The chemical problem at this site was one of mixed character. Our target, a dehydrogenase from Cyanophyceae, presented hydrophobic side chains on strands and helices, with glutamates and arginines close by, so a partner had to contend with both nonpolar surface and charge.

The target sequence was: MSTALVTGASGGIGKAFAEELAARQTNLVLIARSAEKLEEIATQLQQKHNVKVEIIAKDLTDPNATNDVFDLIKAKGLTIDLLINNAGFGDYGDFAERDGQRQLNMIQLNIMALVDLTHKFLPLMRERRSGSIINVSSIAGFQPMPYLSVYAATKAFVLSFSEALWAENRDYGVRVLVVCPGPNRNRLFHRS

We began with this 92-residue minibinder: RRLEFSASSDLDIKIVVDTNSTADIDIDIEEVGDMIIVTIVITDGDIVNILIIRVPTTVTPEELELKTAVALKYVSTDPDDEFDVKVDITPN

Predicted complex (target, then binder):
Amino acid sequence: MSTALVTGASGGIGKAFAEELAARQTNLVLIARSAEKLEEIATQLQQKHNVKVEIIAKDLTDPNATNDVFDLIKAKGLTIDLLINNAGFGDYGDFAERDGQRQLNMIQLNIMALVDLTHKFLPLMRERRSGSIINVSSIAGFQPMPYLSVYAATKAFVLSFSEALWAENRDYGVRVLVVCPGPNRNRLFHRS
Amino acid sequence: RRLEFSASSDLDIKIVVDTNSTADIDIDIEEVGDMIIVTIVITDGDIVNILIIRVPTTVTPEELELKTAVALKYVSTDPDDEFDVKVDITPN
């Protein structure tokens, strides 16, 4: 029975991944800030699909959170077969007028947490010669975007990083893949 | 209803979607070098939602089915829409 780790699992495409994976009989580890939202999703998926669902309520903008997540998963004796790096947010506006700490938190979540979790799990996948990573980029990462300067740059990073890792790892039985959602429902800008 | 989308180059790729959705759904499949690029577009009135999947040509049908099913669910304009996705990938 495979196990998938999903960040940003309480909504959006992360929740959609969790639902589809549960329907495919994949056990889950769900990470998001809200324990309450995660508990609701976990109960629903366990009842509907009879899969194991672990939740980890953590704010991945905290630089220590990825170490805590990795240590918890290791302590539980779980093997992660699929890592979905989806946690992220956007911020729209004139960069000079935006809150600076918010810009840095966006980098911490969209880039640093993604890189760090990848670096923690990828060597284990290579050792087993099995595993997959799906990184959630965006169409915003294809071109520079005025008023989305930091957000678009973080998603360009994710795209470039993911494609480089695919090339590095393909001969080790590890797959690194990317999905690029378009500007949909404007959720990223309302949940700041 | 049943929608079928295909492309043929070094690979024959077929994506079949069974859905209750009434939206206009287009899936473009392109093999570019060692990558498969799947562009999913849902149009519902003036709303156009897009998601792009980038996977290597070594992707399994099951992996692409998962990504396509999640993509359709995410870009859908109606939470009651359901999508059953089947993918076939064969060498040409």

Every structure and outcome here was computed, and none was checked by experiment. Each trial made one replacement in the best design so far, which I will call the reference.

The first trial, I52Y, gave a predicted loss in affinity. It put a bulky, polar-tipped ring on the binder's fifth strand, but neither this variant nor the starting design docked convincingly, so there were no contacts to explain the result.

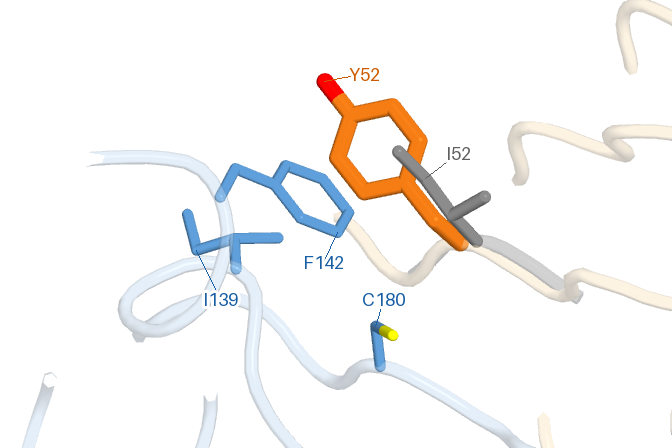
I52Y is shown near target Ile139, Phe142 and Cys180, with the old side chain gray, the new one orange and target residues blue. Here and below, any dashes link polar atoms that lie close in one sampled model; the text follows the consensus of the predictions, so the two can differ.

Consider V70Y, which tended to worsen modelled binding. Here tyrosine replaced a compact valine in the binder's first helix. The placement remained uncertain, so crowding could only be a guess.

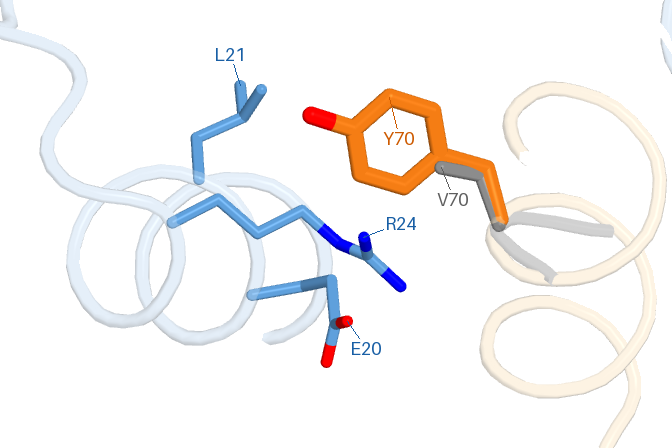
V70Y is shown with target Glu20, Leu21 and Arg24, the old binder laid onto the new pose.

S76Y seemed to diminish predicted affinity. This enlarged a small loop residue, again without a reliable pose to interpret, and we kept the starting design.

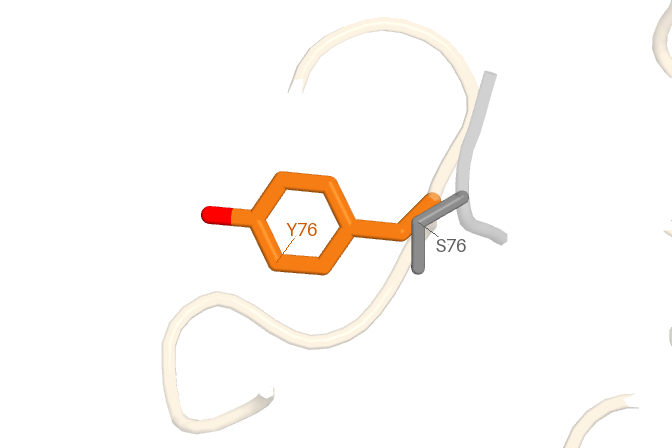
S76Y is shown with no target residue near enough to draw.

With I50T, the binder was expected to bind more strongly, and this variant became the reference. A credible pose now appeared, in which Thr50, on the fifth strand, lay against target Ile139 and made a backbone-to-backbone hydrogen bond with target Gly182. Threonine keeps the branching that suits a strand, but that bond needs no particular side chain, so the contacts did not explain its advantage.

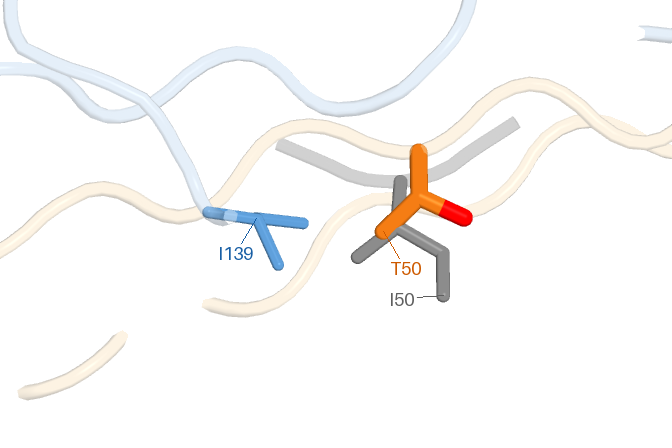
I50T is shown beside target Ile139.

When I47V was introduced, predicted binding held about steady. Both side chains at this strand position rested on target Arg185, suggesting that the extra carbon mattered little. Binder Lys73 picked up a contact with target Glu19, but we retained Ile47.

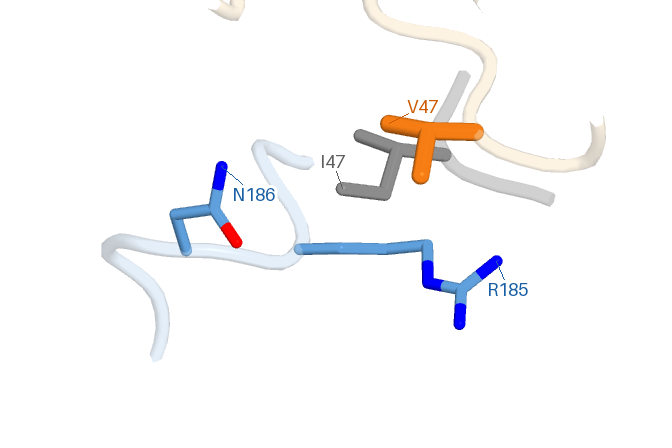
I47V is shown with target Arg185 and Asn186.

Following T58E, the complex showed greatly improved binding in the model. The loop threonine had offered only a backbone hydrogen bond to target Arg175. Glutamate kept it, reached target Trp166 and formed a salt bridge with target Arg170. Elsewhere, binder Glu63 met target Leu177 and binder Lys73 met target Glu19, while binder Lys67 left target Ile134. An acid beside this basic patch plausibly helped at this stage, and Glu58 was carried forward.

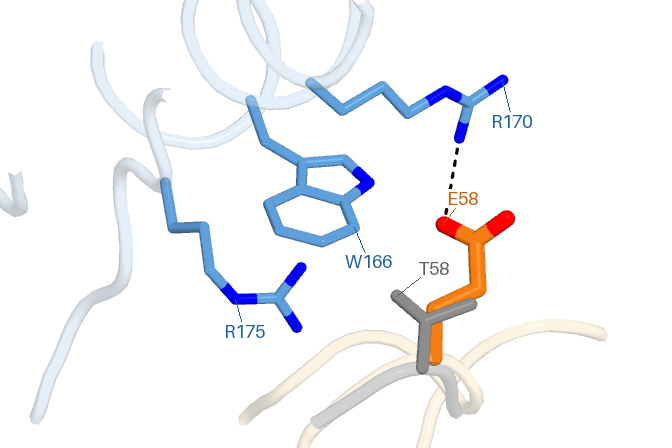
T58E is shown with target Trp166, Arg170 and Arg175.

Variant V70A brought a loss in computed affinity. Valine had nestled among Ile13, Ala16, Phe17 and Glu20 on a target helix, whereas alanine reached only Phe17. New contacts from binder Leu66 to target Phe17 and binder Lys67 to target Ile134 did not compensate. With tyrosine also unfavorable earlier, I inferred a preference for a medium-sized nonpolar group.

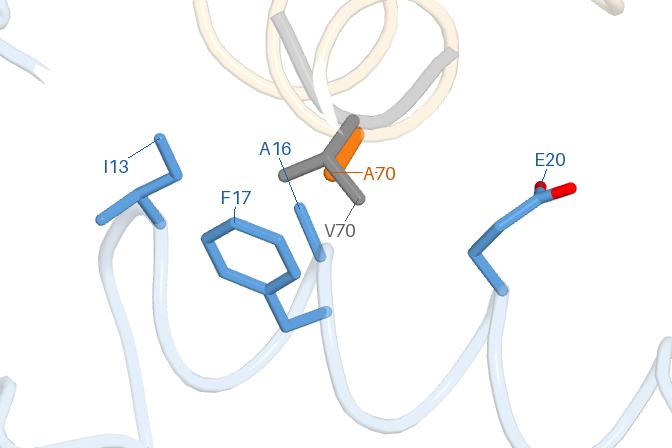
V70A is shown with target Ile13, Ala16, Phe17 and Glu20.

Now take Y74K, which worsened predicted binding sharply. Tyr74, in the binder's helix, had lain against target Gly12, Ile13, Pro181 and Asn184, with a backbone hydrogen bond to Asn184. With lysine, the model no longer settled on a pose. A flexible, charged chain probably could not stand in for a broad ring on this uncharged surface.

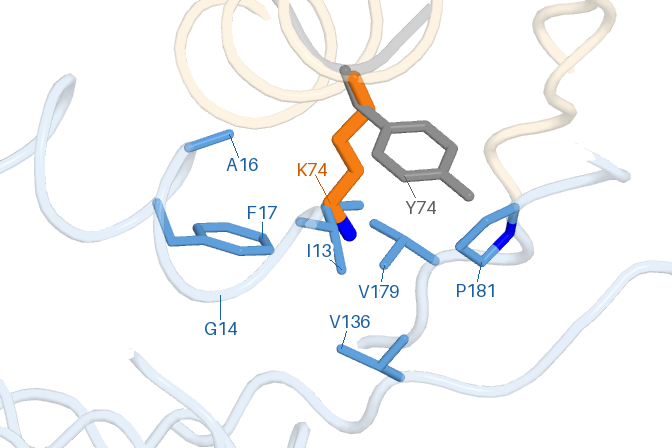
Y74K is shown laid onto the earlier design's pose, near target residues including Ile13, Phe17, Val179 and Pro181.

Y74R appeared to diminish modelled affinity greatly too, and the docking again became unreliable. Arginine has a flat end group, but it is still charged. The two results suggested that this spot needed the ring, disliked positive charge, or both, so Tyr74 stayed.

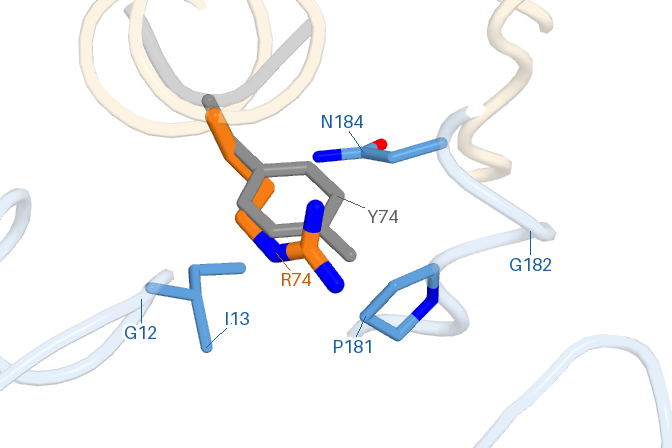
Y74R is shown with target Gly12, Ile13, Pro181, Gly182 and Asn184.

Edited by V75S, the binder was predicted to bind less strongly. This helical valine had no persistent target contact, and serine merely grazed target Asn184. Binder Lys73 lost target Ala16, while binder Lys67 regained target Ile134. These shifts gave no clear explanation, although valine may have supported the binder's own fold.

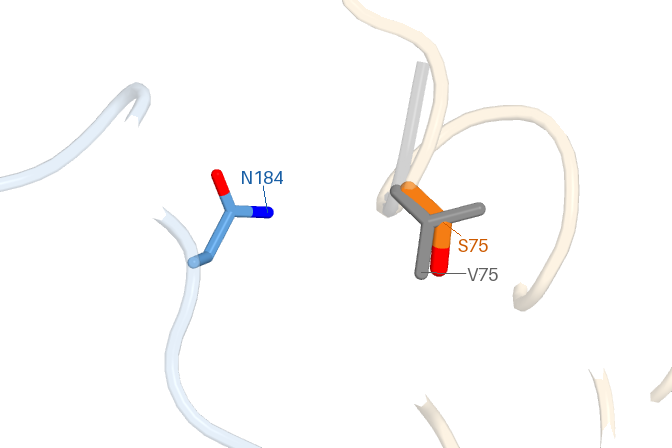
V75S is shown beside target Asn184.

When K67M went into the reference, predicted binding improved greatly. The helical lysine had lain against target Leu177 and Val179, and methionine instead engaged Ile134 and Leu177. Methionine is similarly long and flexible but uncharged, so it probably suited these hydrophobic strand residues better.

The surroundings shifted as well. Binder Asp34 gained contacts with target Trp166 and Arg170, including a salt bridge to the latter. Binder Glu58 gave up Trp166 and its backbone bond to Arg175, and binder Leu66 lost target Arg24. We carried Met67 forward.

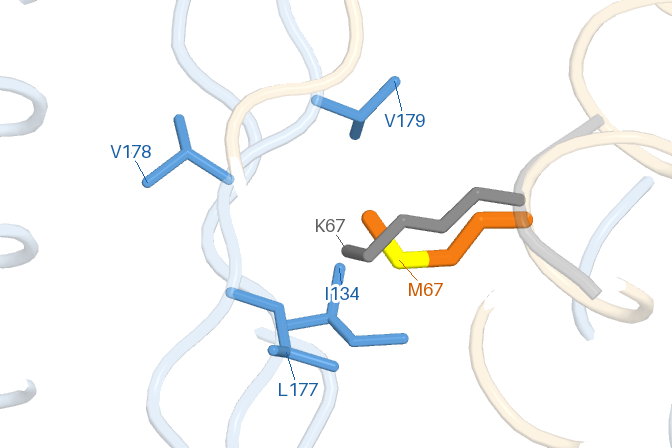
K67M is shown with target Ile134, Leu177, Val178 and Val179.

After T50A, the complex showed essentially unchanged predicted binding. Alanine lost the contact with target Ile139, and binder Asn49 lost its hydrogen bond to the backbone of target Arg185. The main-chain bond to target Gly182 survived, which suggested that the side chain was dispensable here. The reference kept Thr50.

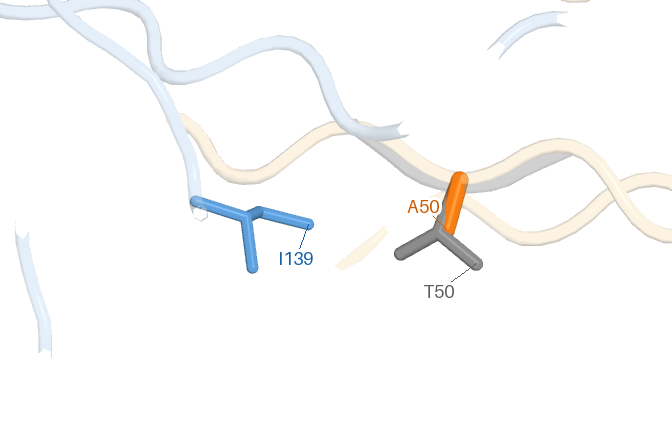
T50A is shown beside target Ile139.

Variant E58T produced no appreciable change in predicted affinity. Restoring threonine removed this residue's salt bridge with target Arg170 and left it just brushing target Arg175. Binder Asp34 lost its packing against Arg170 but kept its own salt bridge, which may have made a second acid redundant. We kept Glu58, though its earlier benefit apparently depended on context.

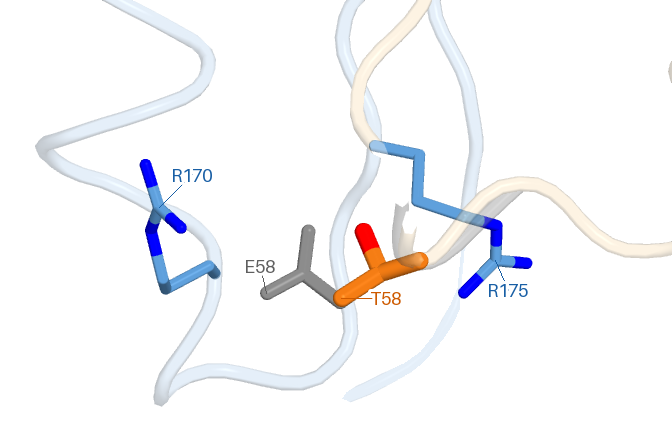
E58T is shown with target Arg170 and Arg175.

Consider T77L, which tended to leave modelled binding alone. The loop threonine skimmed target Asn186, and leucine skimmed target Arg185. There was presumably little surface for a larger hydrophobic group to bury, and it was not adopted.

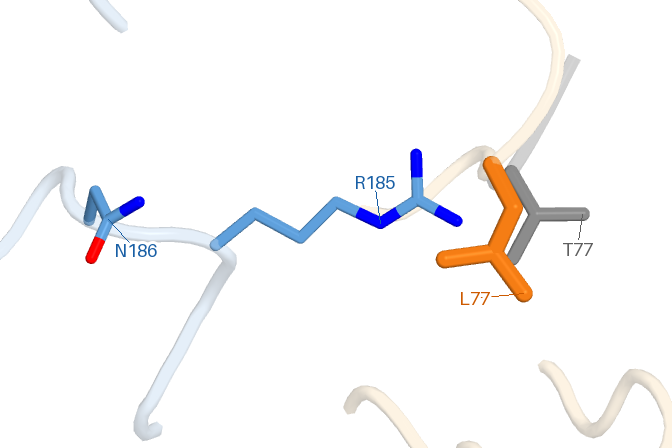
T77L is shown with target Arg185 and Asn186.

I47D seemed to leave predicted affinity intact. Isoleucine by now made only glancing contact with target Arg185 and Asn186, and aspartate made no lasting contact at all, despite the nearby positive charge. Binder Asn49 lost hydrogen bonds to target Asn184 and Arg185, and binder Tyr74 lost its backbone bond to Asn184. That tolerance suggested a forgiving edge, and Ile47 remained.

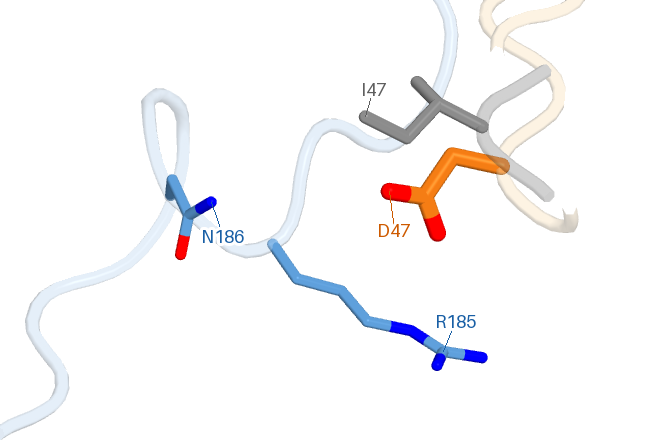
I47D is shown with target Arg185 and Asn186.

With T50I, the binder was expected to bind about as strongly, and the reference stood. Isoleucine preserved both the contact with target Ile139 and the backbone bond to Gly182. Binder Val59 gained target Leu177, while binder Asn49 stopped packing against target Asn184. Threonine's early advantage was apparently no longer needed.

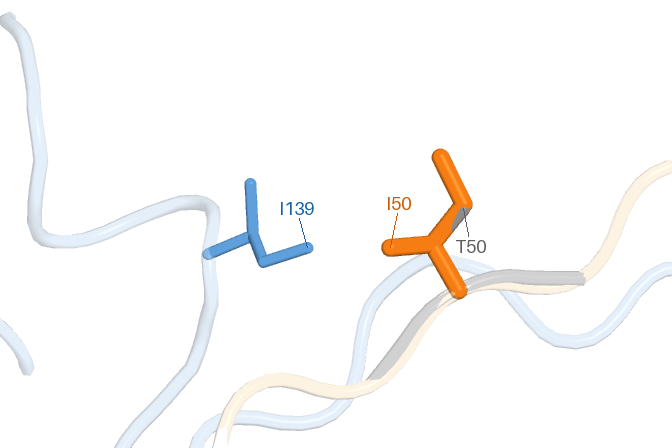
T50I is shown beside target Ile139.

The best design overall was therefore I50T/T58E/K67M, with a confidently modelled interface and far better predicted binding than the start.

Its sequence was: RRLEFSASSDLDIKIVVDTNSTADIDIDIEEVGDMIIVTIVITDGDIVNTLIIRVPTEVTPEELELMTAVALKYVSTDPDDEFDVKVDITPN

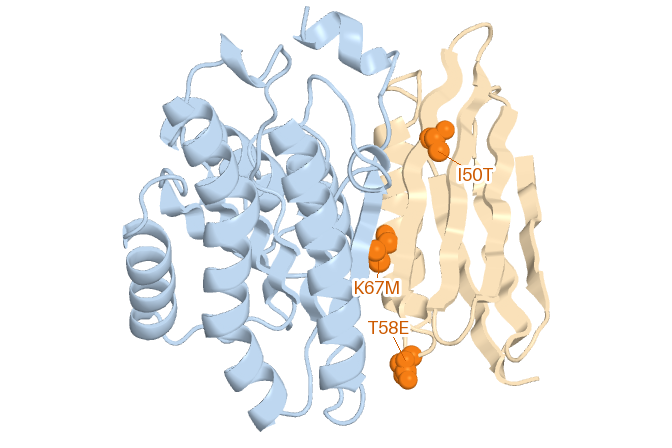
The whole final complex is shown with the target pale blue, the binder pale orange and side chains that differ from the start as orange spheres.

So what did this target want? The predictions favored a binder strand running along the target's own, with binder Arg54, Ile52 and Thr50 bonding through their backbones to target Val178, Cys180 and Gly182. Binder Ile52 also covered target Ile139 and Phe142. Beside that strand, they favored a helix with an uncharged, flexible methionine at 67, a compact hydrophobic valine at 70 and a tyrosine ring at 74.

Around this core, binder Asp34 and Glu58 paired with target Arg170, though Glu58 had become dispensable. Binder Arg54, Glu63, Glu65 and Lys73 paired with target Glu163, Arg175, Arg24 and Glu19, respectively, but these pairs were never tested directly. Binder positions 47, 50 and 77 were tolerant once the interface had formed.

The predictions argued against lysine at 67, lysine or arginine at 74, alanine at 70 and serine at 75. Tyrosine at 52, 70 or 76 was also disfavored, though only in a binder without a reliable pose. Overall, they favored well-fitted, uncharged side chains over the hydrophobic center, with complementary charges at its rim.